The starting design is a 68-residue helical minibinder, modelled with its first helix lying across strands and loops of UPF0301 protein CV_3909 from Chromobacterium violaceum.

Target sequence: MESLSLSHHFLIAMPGMGDPLFAKSLVYLCEHGEHGAMGLIINKPSGIAMAQLFDQIDLPLDDEDTRTGLVYFGGPVQPDRGFVLHQPAGNWQSSLMVTDDIALTTSKDVLVAVSEGKKPEQLLISLGYAGWSAGQLEKEIADNGWLTVPAEPSIVFDLPYEERYDAAMALLGFDPSLLSSDVGHA

Starting design: NSYIERIIAGILTPIYFLELKAKFKFSKEEVEDYLELLEEFEEEGYGDDPYFRKAKEYFERKLEEFNQ

The predicted pose of the binder on its target:
């Protein structure tokens, strides 16, 4: 893996994962390299809406569709901090470029822009992130804890969160209907 | 237990990406909060873990930068 990066890939949790934090999780991997990896769980709501988040950070939010948007549980590290995955990448104070068009922003300026009606076209906000130390992710993949597949932005930004896990599995060619023991015949 | 191990193992590497690539800077309060968390993990028996020691050293150096 020294020459191969899994940035902009999904990690699909398998039953052998064993860690209850990641049971049935779908992770969008933002960075992967010699020093480890960083990603966001994208299919588990945090339990608060955008309106509640913006009240906590003292920013107004007037648009009703935006106010009802979900905030996600991205992982256990820095669980009180917002991590904003967005497209287009734009230019923000503290951003990690995941691709040439998708960025992860940790600075408040992107949230100020949302408050002002100037949000990025595509947006997913999480509290906290998931991290892997050097070599850890590679070991977990070798132990069949994760399947990996290049990410599709529409699964991240457009699809309802309940459908994201099965949609990622479908990218690998798995028929989601075949994952149920109740499927008889076609 | 597996939760604490996940936090310890993942702290340094994602922080490296945030600090160096995203230009994220910890406030003094954040550094102090991490040191309090690591002290709690040490009391739970994680003081000999190599990643724990690296994380503690990292944040102790960061705190010294504020106090100079």
């Amino acid at each position: 893996m020294e020459s191969l990066s899994l940035s902009h890939h999904f990690l699909i949790a398998m039953p052998g994962m064993g860690d209850p934090l990641f049971a049935k999780s779908l992770v969008y991997l933002c960075e992967h390299g010699e020093h480890g990896a960083m990603g966001l769980i994208i299919n588990k709501p945090s339990g608060i809406a955008m309106a509640q988040l913006f009240d906590q950070i003292d920013l107004p939010l007037d648009d009703e569709d935006t106010r009802t948007g979900l905030v996600y549980f991205g992982g256990p590290v820095q669980p009180d901090r917002g991590f904003v995955l967005h497209q287009p990448a734009g230019n923000w104070q503290s951003s990690l470029m995941v691709t040439d068009d998708i960025a992860l922003t940790t600075s408040k300026d992107v949230l100020v822009a949302v408050s002002e009606g100037k949000k990025p076209e595509q947006l997913l906000i999480s509290l906290g992130y998931a991290g892997w130390s050097a070599g850890q992710l590679e070991k977990e993949i070798a132990d069949n804890g994760w399947l990996t597949v290049p990410a599709e932005p529409s699964i991240v930004f457009d699809l309802p969160y309940e459908e994201r896990y099965d949609a990622a599995m479908a990218l690998l060619g798995f028929d989601p209907s075949l994952l149920s023991s109740d499927v008889g015949h076609a | 237990n597996s939760y604490i191990e996940r936090i310890i193992a993942g702290i340094l590497t994602p922080i490296y990406f945030l600090e160096l690539k995203a230009k994220f800077k910890f406030s003094k309060e954040e550094v102090e909060d991490y040191l309090e968390l690591l002290e709690e993990f040490e009391e739970e028996g994680y003081g000999d873990d190599p990643y724990f020691r690296k994380a503690k050293e990292y944040f102790e150096r960061k705190l010294e930068e504020f106090n100079q």

Helix 1 makes most of the contacts. Its Arg6 forms salt bridges with the target's Asp19 and Glu140, and its Lys21 with Glu31. Between them, the binder's Pro14, Phe17 and Leu18 cover a patch around the target's Ala37, Met38 and Tyr129. Helix 2 reaches the target's Gln78 and Arg81, and helix 3 touches Ser133. All structures and all gains, losses and neutral effects described here are computed estimates, not measurements. Each variant is built on the current lead, initially the starting design, and compared with it.

The first mutation is Phe24 to Ile, in the binder loop after helix 1, where the ring rests against the target's Arg81. Swapped into the current lead, it is predicted to impair binding. The model cannot place the variant reliably, so there are no new contacts to read and the cause is unclear. Phe24 stays.

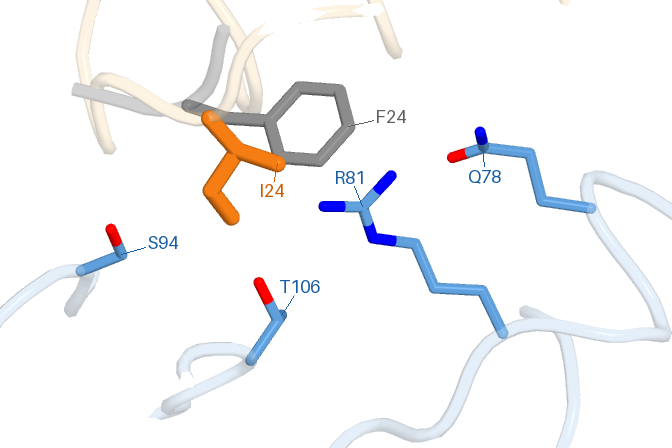
Phe24 to Ile near the target's Arg81, Ser94 and Thr106, with the old side chain gray, the new one orange and target residues blue. Here and below, any dashes link polar atoms that lie close in one sampled model; the text follows the consensus of the predictions, so the two can differ.

Leu18 to Phe changes a helix 1 residue that nestles against the target's Met38, Phe83 and Tyr129. The computed consequence for complex formation is a loss, and no dependable binding mode emerges. A rigid ring may be hard to accommodate as this design sits, and the mutation is dropped.

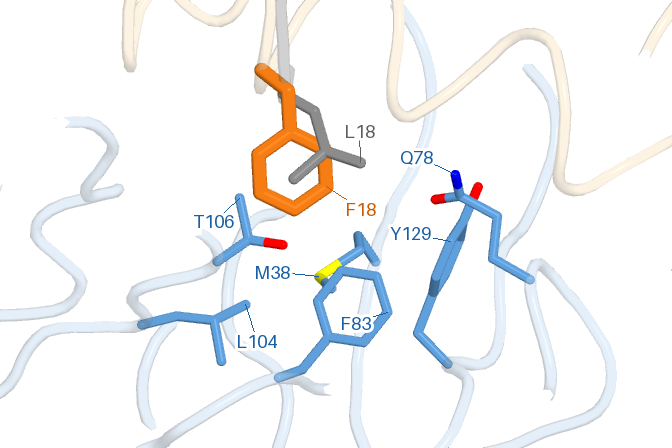
Leu18 to Phe among the target's Met38, Phe83 and Tyr129.

Phe17 to Leu shrinks the neighbouring side chain, which lies over the target's Glu31, Gly36 and Ala37. According to the structural model, binding decreases and the docking becomes uncertain. Glycine and alanine leave a shallow surface that a flat ring probably covers better than a branched leucine.

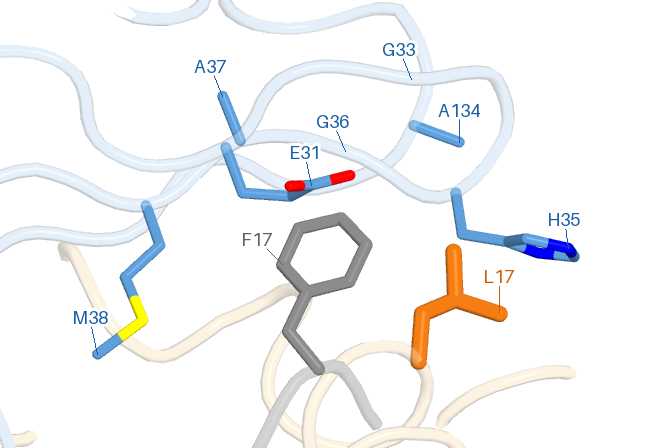
Phe17 to Leu, overlaid on the earlier design's pose, by the target's Glu31, Gly36 and Ala37.

Tyr51 to Ser removes a helix 3 ring that leans on the target's Ser133. The predicted grip loosens, and the binder has no well-defined position. Serine may be too short to reach the target, or the ring may also support the binder's own fold.

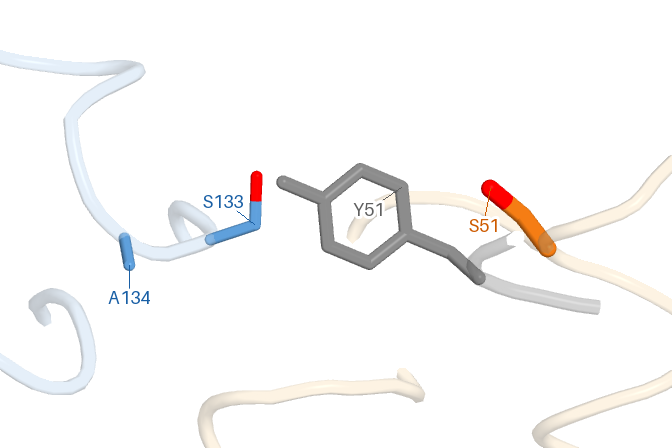
Tyr51 to Ser beside the target's Ser133 and Ala134.

Ala22 to Gly deletes a methyl group at the end of helix 1 that touches the target's Ser95. In the current lead, this is expected to weaken binding, and the complex is no longer modelled convincingly. Glycine gives up the contact and may also let the helix end fray.

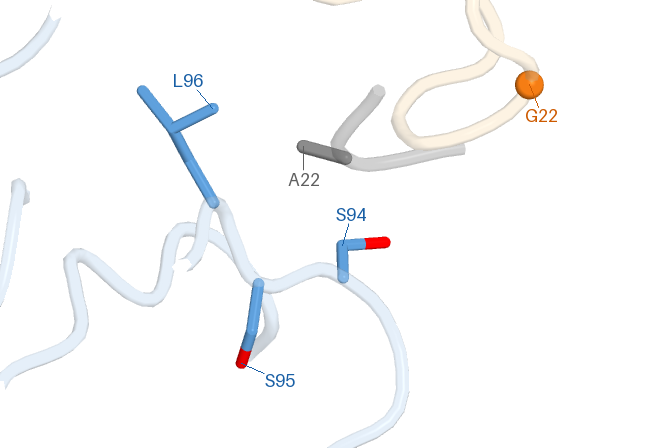
Ala22 to Gly, overlaid on the earlier design's pose, near the target's Ser94, Ser95 and Leu96.

Leu18 to Met puts a flexible, unbranched chain where leucine meets the target's Met38, Phe83 and Tyr129. For complex formation, the estimate is a loss, with no trustworthy placement. Both replacements are hydrophobic, so the starting design seems sensitive to shape here.

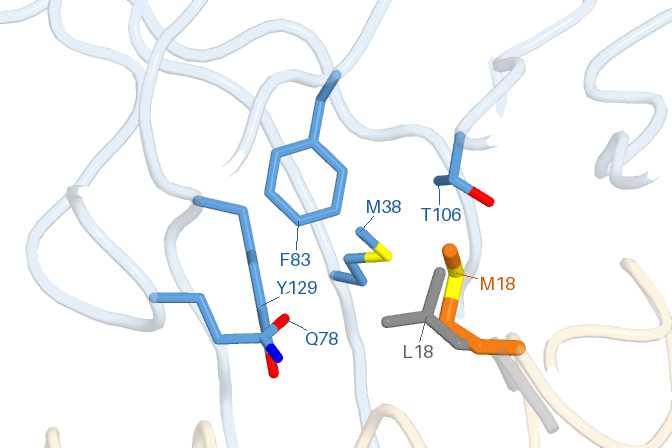
Leu18 to Met facing the target's Met38, Phe83 and Tyr129.

Lys21 to Asn replaces the binder residue that pairs with the target's Glu31 and lies along Leu96. The model indicates reduced binding and leaves the binder's position unresolved. Short, neutral asparagine cannot form the salt bridge, which is a likely reason.

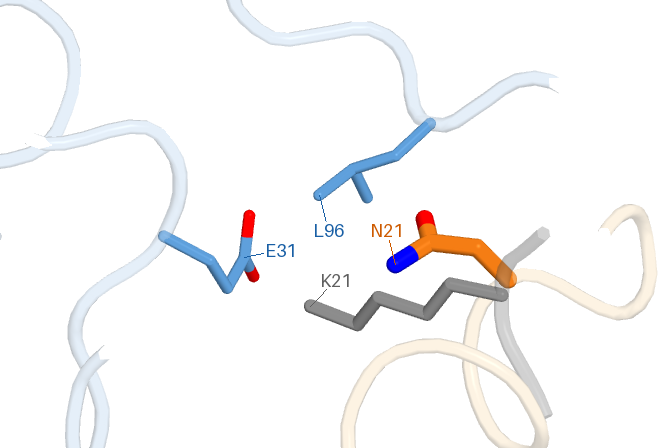
Lys21 to Asn next to the target's Glu31 and Leu96.

Gly10 to Phe adds a ring where helix 1 only grazes the target's Tyr129, Gly131, Trp132 and Ser133. The variant's hold is predicted to slacken, and it finds no credible fit. The apparent gap is probably too narrow for a bulky side chain, which would push the helix away.

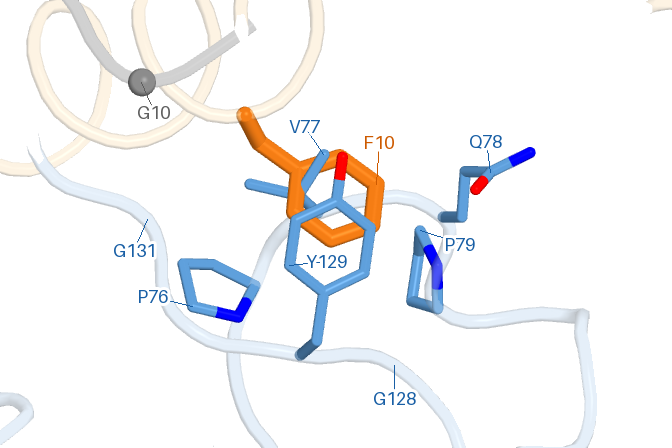
Gly10 to Phe, overlaid on the earlier design's pose, near the target's Pro76, Val77, Tyr129 and Gly131.

Phe17 to Asn puts a small amide in place of the ring covering the target's Glu31, Gly36 and Ala37. Introduced into the current lead, it lowers predicted binding and leaves the docking in doubt. Neither a polar nor an aliphatic substitute serves, which suggests that the ring's broad face matters.

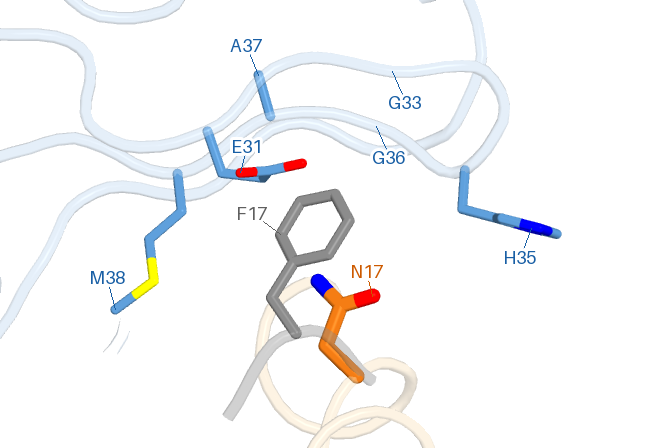
Phe17 to Asn, overlaid on the earlier design's pose, by the target's Glu31, Gly36, Ala37 and Met38.

Lys21 to Ala cuts back the side chain that reaches the target's Glu31 and Leu96. The modelled effect on the complex is a loss, again without a reliable arrangement. Alanine suits a helix well, so the shared problem with asparagine is probably the missing charge and reach. The starting design remains the current lead.

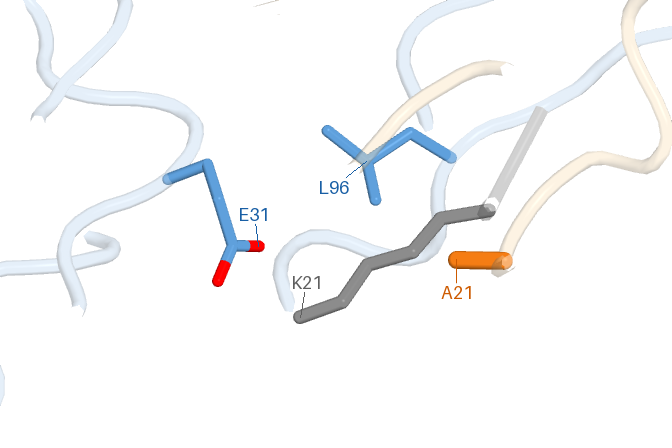
Lys21 to Ala next to the target's Glu31 and Leu96.

Pro14 to Gly removes a ring in the middle of helix 1 that presses against the target's Met38, Tyr129 and Gly131. According to the model, binding increases greatly. The backbones of Gly14 and Gly10 now both hydrogen-bond to the target's Tyr129, and the binder's Ala9 gains contact with Trp132 and Ser133. Proline is bulkier than glycine and lacks a backbone NH, so removing it probably lets the helix settle closer and offer its main chain to the target. This variant becomes the current lead.

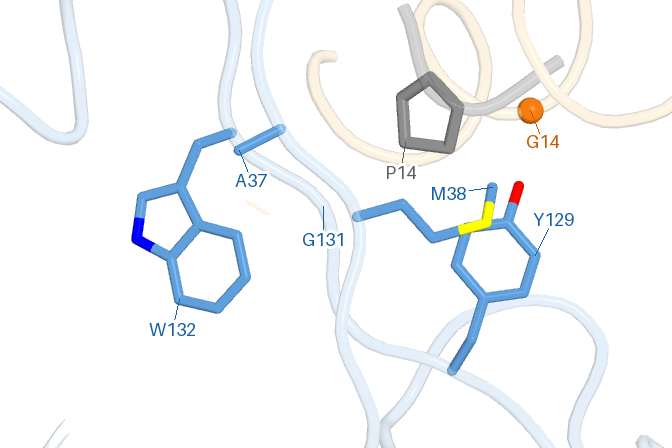
Pro14 to Gly opposite the target's Met38, Tyr129 and Gly131.

Phe24 to Ile is now made with Gly14 present, where the phenylalanine contacts the target's Arg81 and Thr106. The predicted grip tightens. Ile24 sits against the target's Ser94 and Ser95 instead, while the binder's Lys21 loses touch with Leu96 and its Ala22 with Ser95. The same mutation fared worse in the starting design, so its benefit probably depends on how helix 1 is seated. It is carried forward.

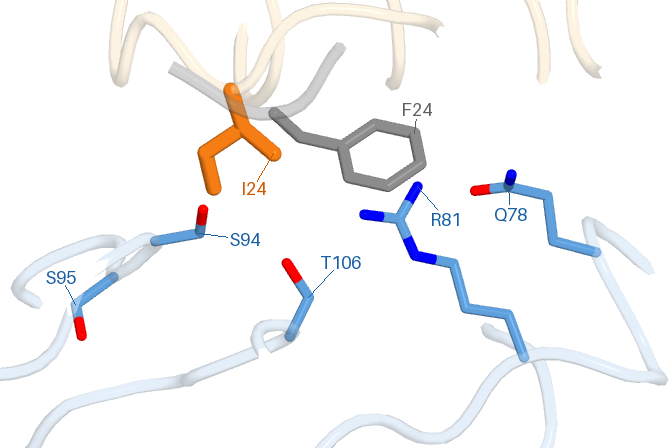
Phe24 to Ile in the Gly14 design, near the target's Arg81, Ser94, Ser95 and Thr106.

Ala22 to His enlarges a binder residue that now touches the target's Leu96. Added to the current lead, it boosts predicted binding. His22 keeps that contact and hydrogen-bonds to the target's Glu31, although the binder's Ala9 slips off Trp132 and its Thr13 off Gly36. Taken with the glycine result, this suggests the position benefits from a side chain that can reach the target, here with a donor for the carboxylate. His22 is kept.

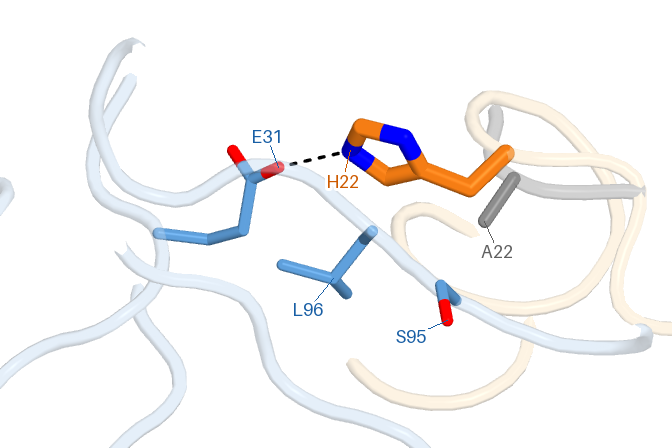
Ala22 to His beside the target's Glu31, Ser95 and Leu96.

Leu18 to Phe is revisited in this lead, where leucine contacts only the target's Met38. The computed outcome for complex formation is essentially no difference. Phe18 touches the target's Met38, Phe83, Leu96, Leu104, Thr106 and Tyr129, and the binder's Tyr34 gains a hydrogen bond to Gln78. The ring now appears to be tolerated, but the contacts do not explain why such extensive packing brings no gain. Leu18 stays.

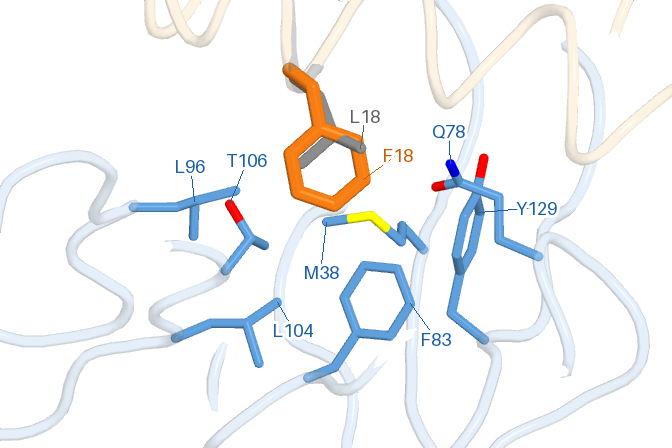
Leu18 to Phe among the target's Met38, Phe83, Leu96, Leu104, Thr106 and Tyr129.

Tyr34 to Phe removes the hydroxyl from a helix 2 ring lying against the target's Gln78. The structural model predicts increased binding. Phe34 keeps the same partner, while the binder's Ile24 gains contact with Leu96 and its Glu30 packs against Arg81. The hydroxyl makes no hydrogen bond to the target in the current lead, so losing it may ease burial of the ring and allow a small adjustment in fit. The mutation is kept.

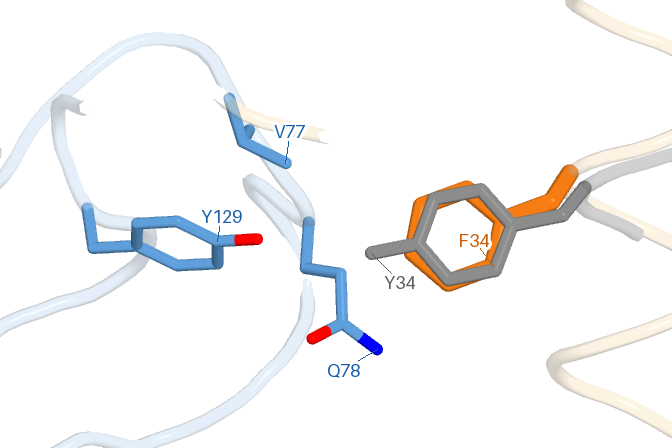
Tyr34 to Phe near the target's Val77, Gln78 and Tyr129.

This variant is the best design overall, combining Pro14 to Gly, Phe24 to Ile, Ala22 to His and Tyr34 to Phe. It is predicted to bind far better than the starting design, and its interface is modelled with confidence.

Final design: NSYIERIIAGILTGIYFLELKHKIKFSKEEVEDFLELLEEFEEEGYGDDPYFRKAKEYFERKLEEFNQ

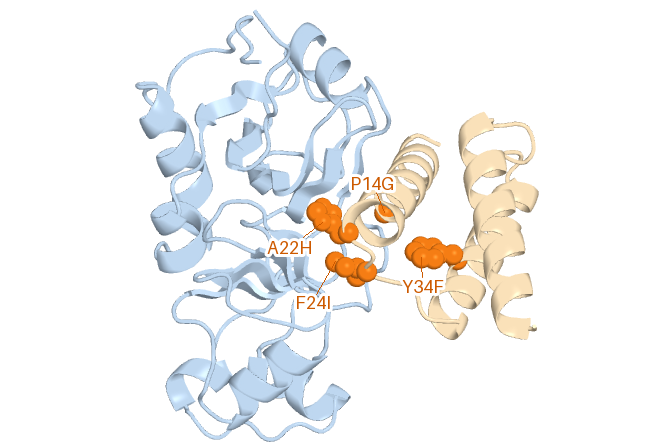
The whole final complex, with the target pale blue, the binder pale orange and side chains that differ from the start as orange spheres.

Against this target, the predictions favor above all a helix that runs close to Tyr129, with glycines at binder positions 10 and 14 presenting backbone for hydrogen bonds. They also favor an aromatic ring at 17 over the target's Gly36 and Ala37, and leucine at 18 against Met38, where phenylalanine is at best neutral. The target's Glu31 is served by a long positive side chain at 21 and a hydrogen-bonding histidine at 22. With Gly14 in place, isoleucine suits position 24 beside the target's Ser94, Ser95 and Leu96, and phenylalanine suits 34 against Gln78. Tyr51 is preferred to serine by the target's Ser133.

The binder's Arg6 pairs with Asp19 and Glu140, and its Glu30 with Arg81, though neither is varied. Its Asp33 sits near the target's like-charged Asp80, a possible liability that is also untested. The predictions argue against bulk at 10, proline at 14, glycine at 22 and smaller side chains at 17, 21 and 51. Those losses are all relative to the starting design, however, and positions 18 and 24 show that a mutation can fare differently once the rest of the interface changes.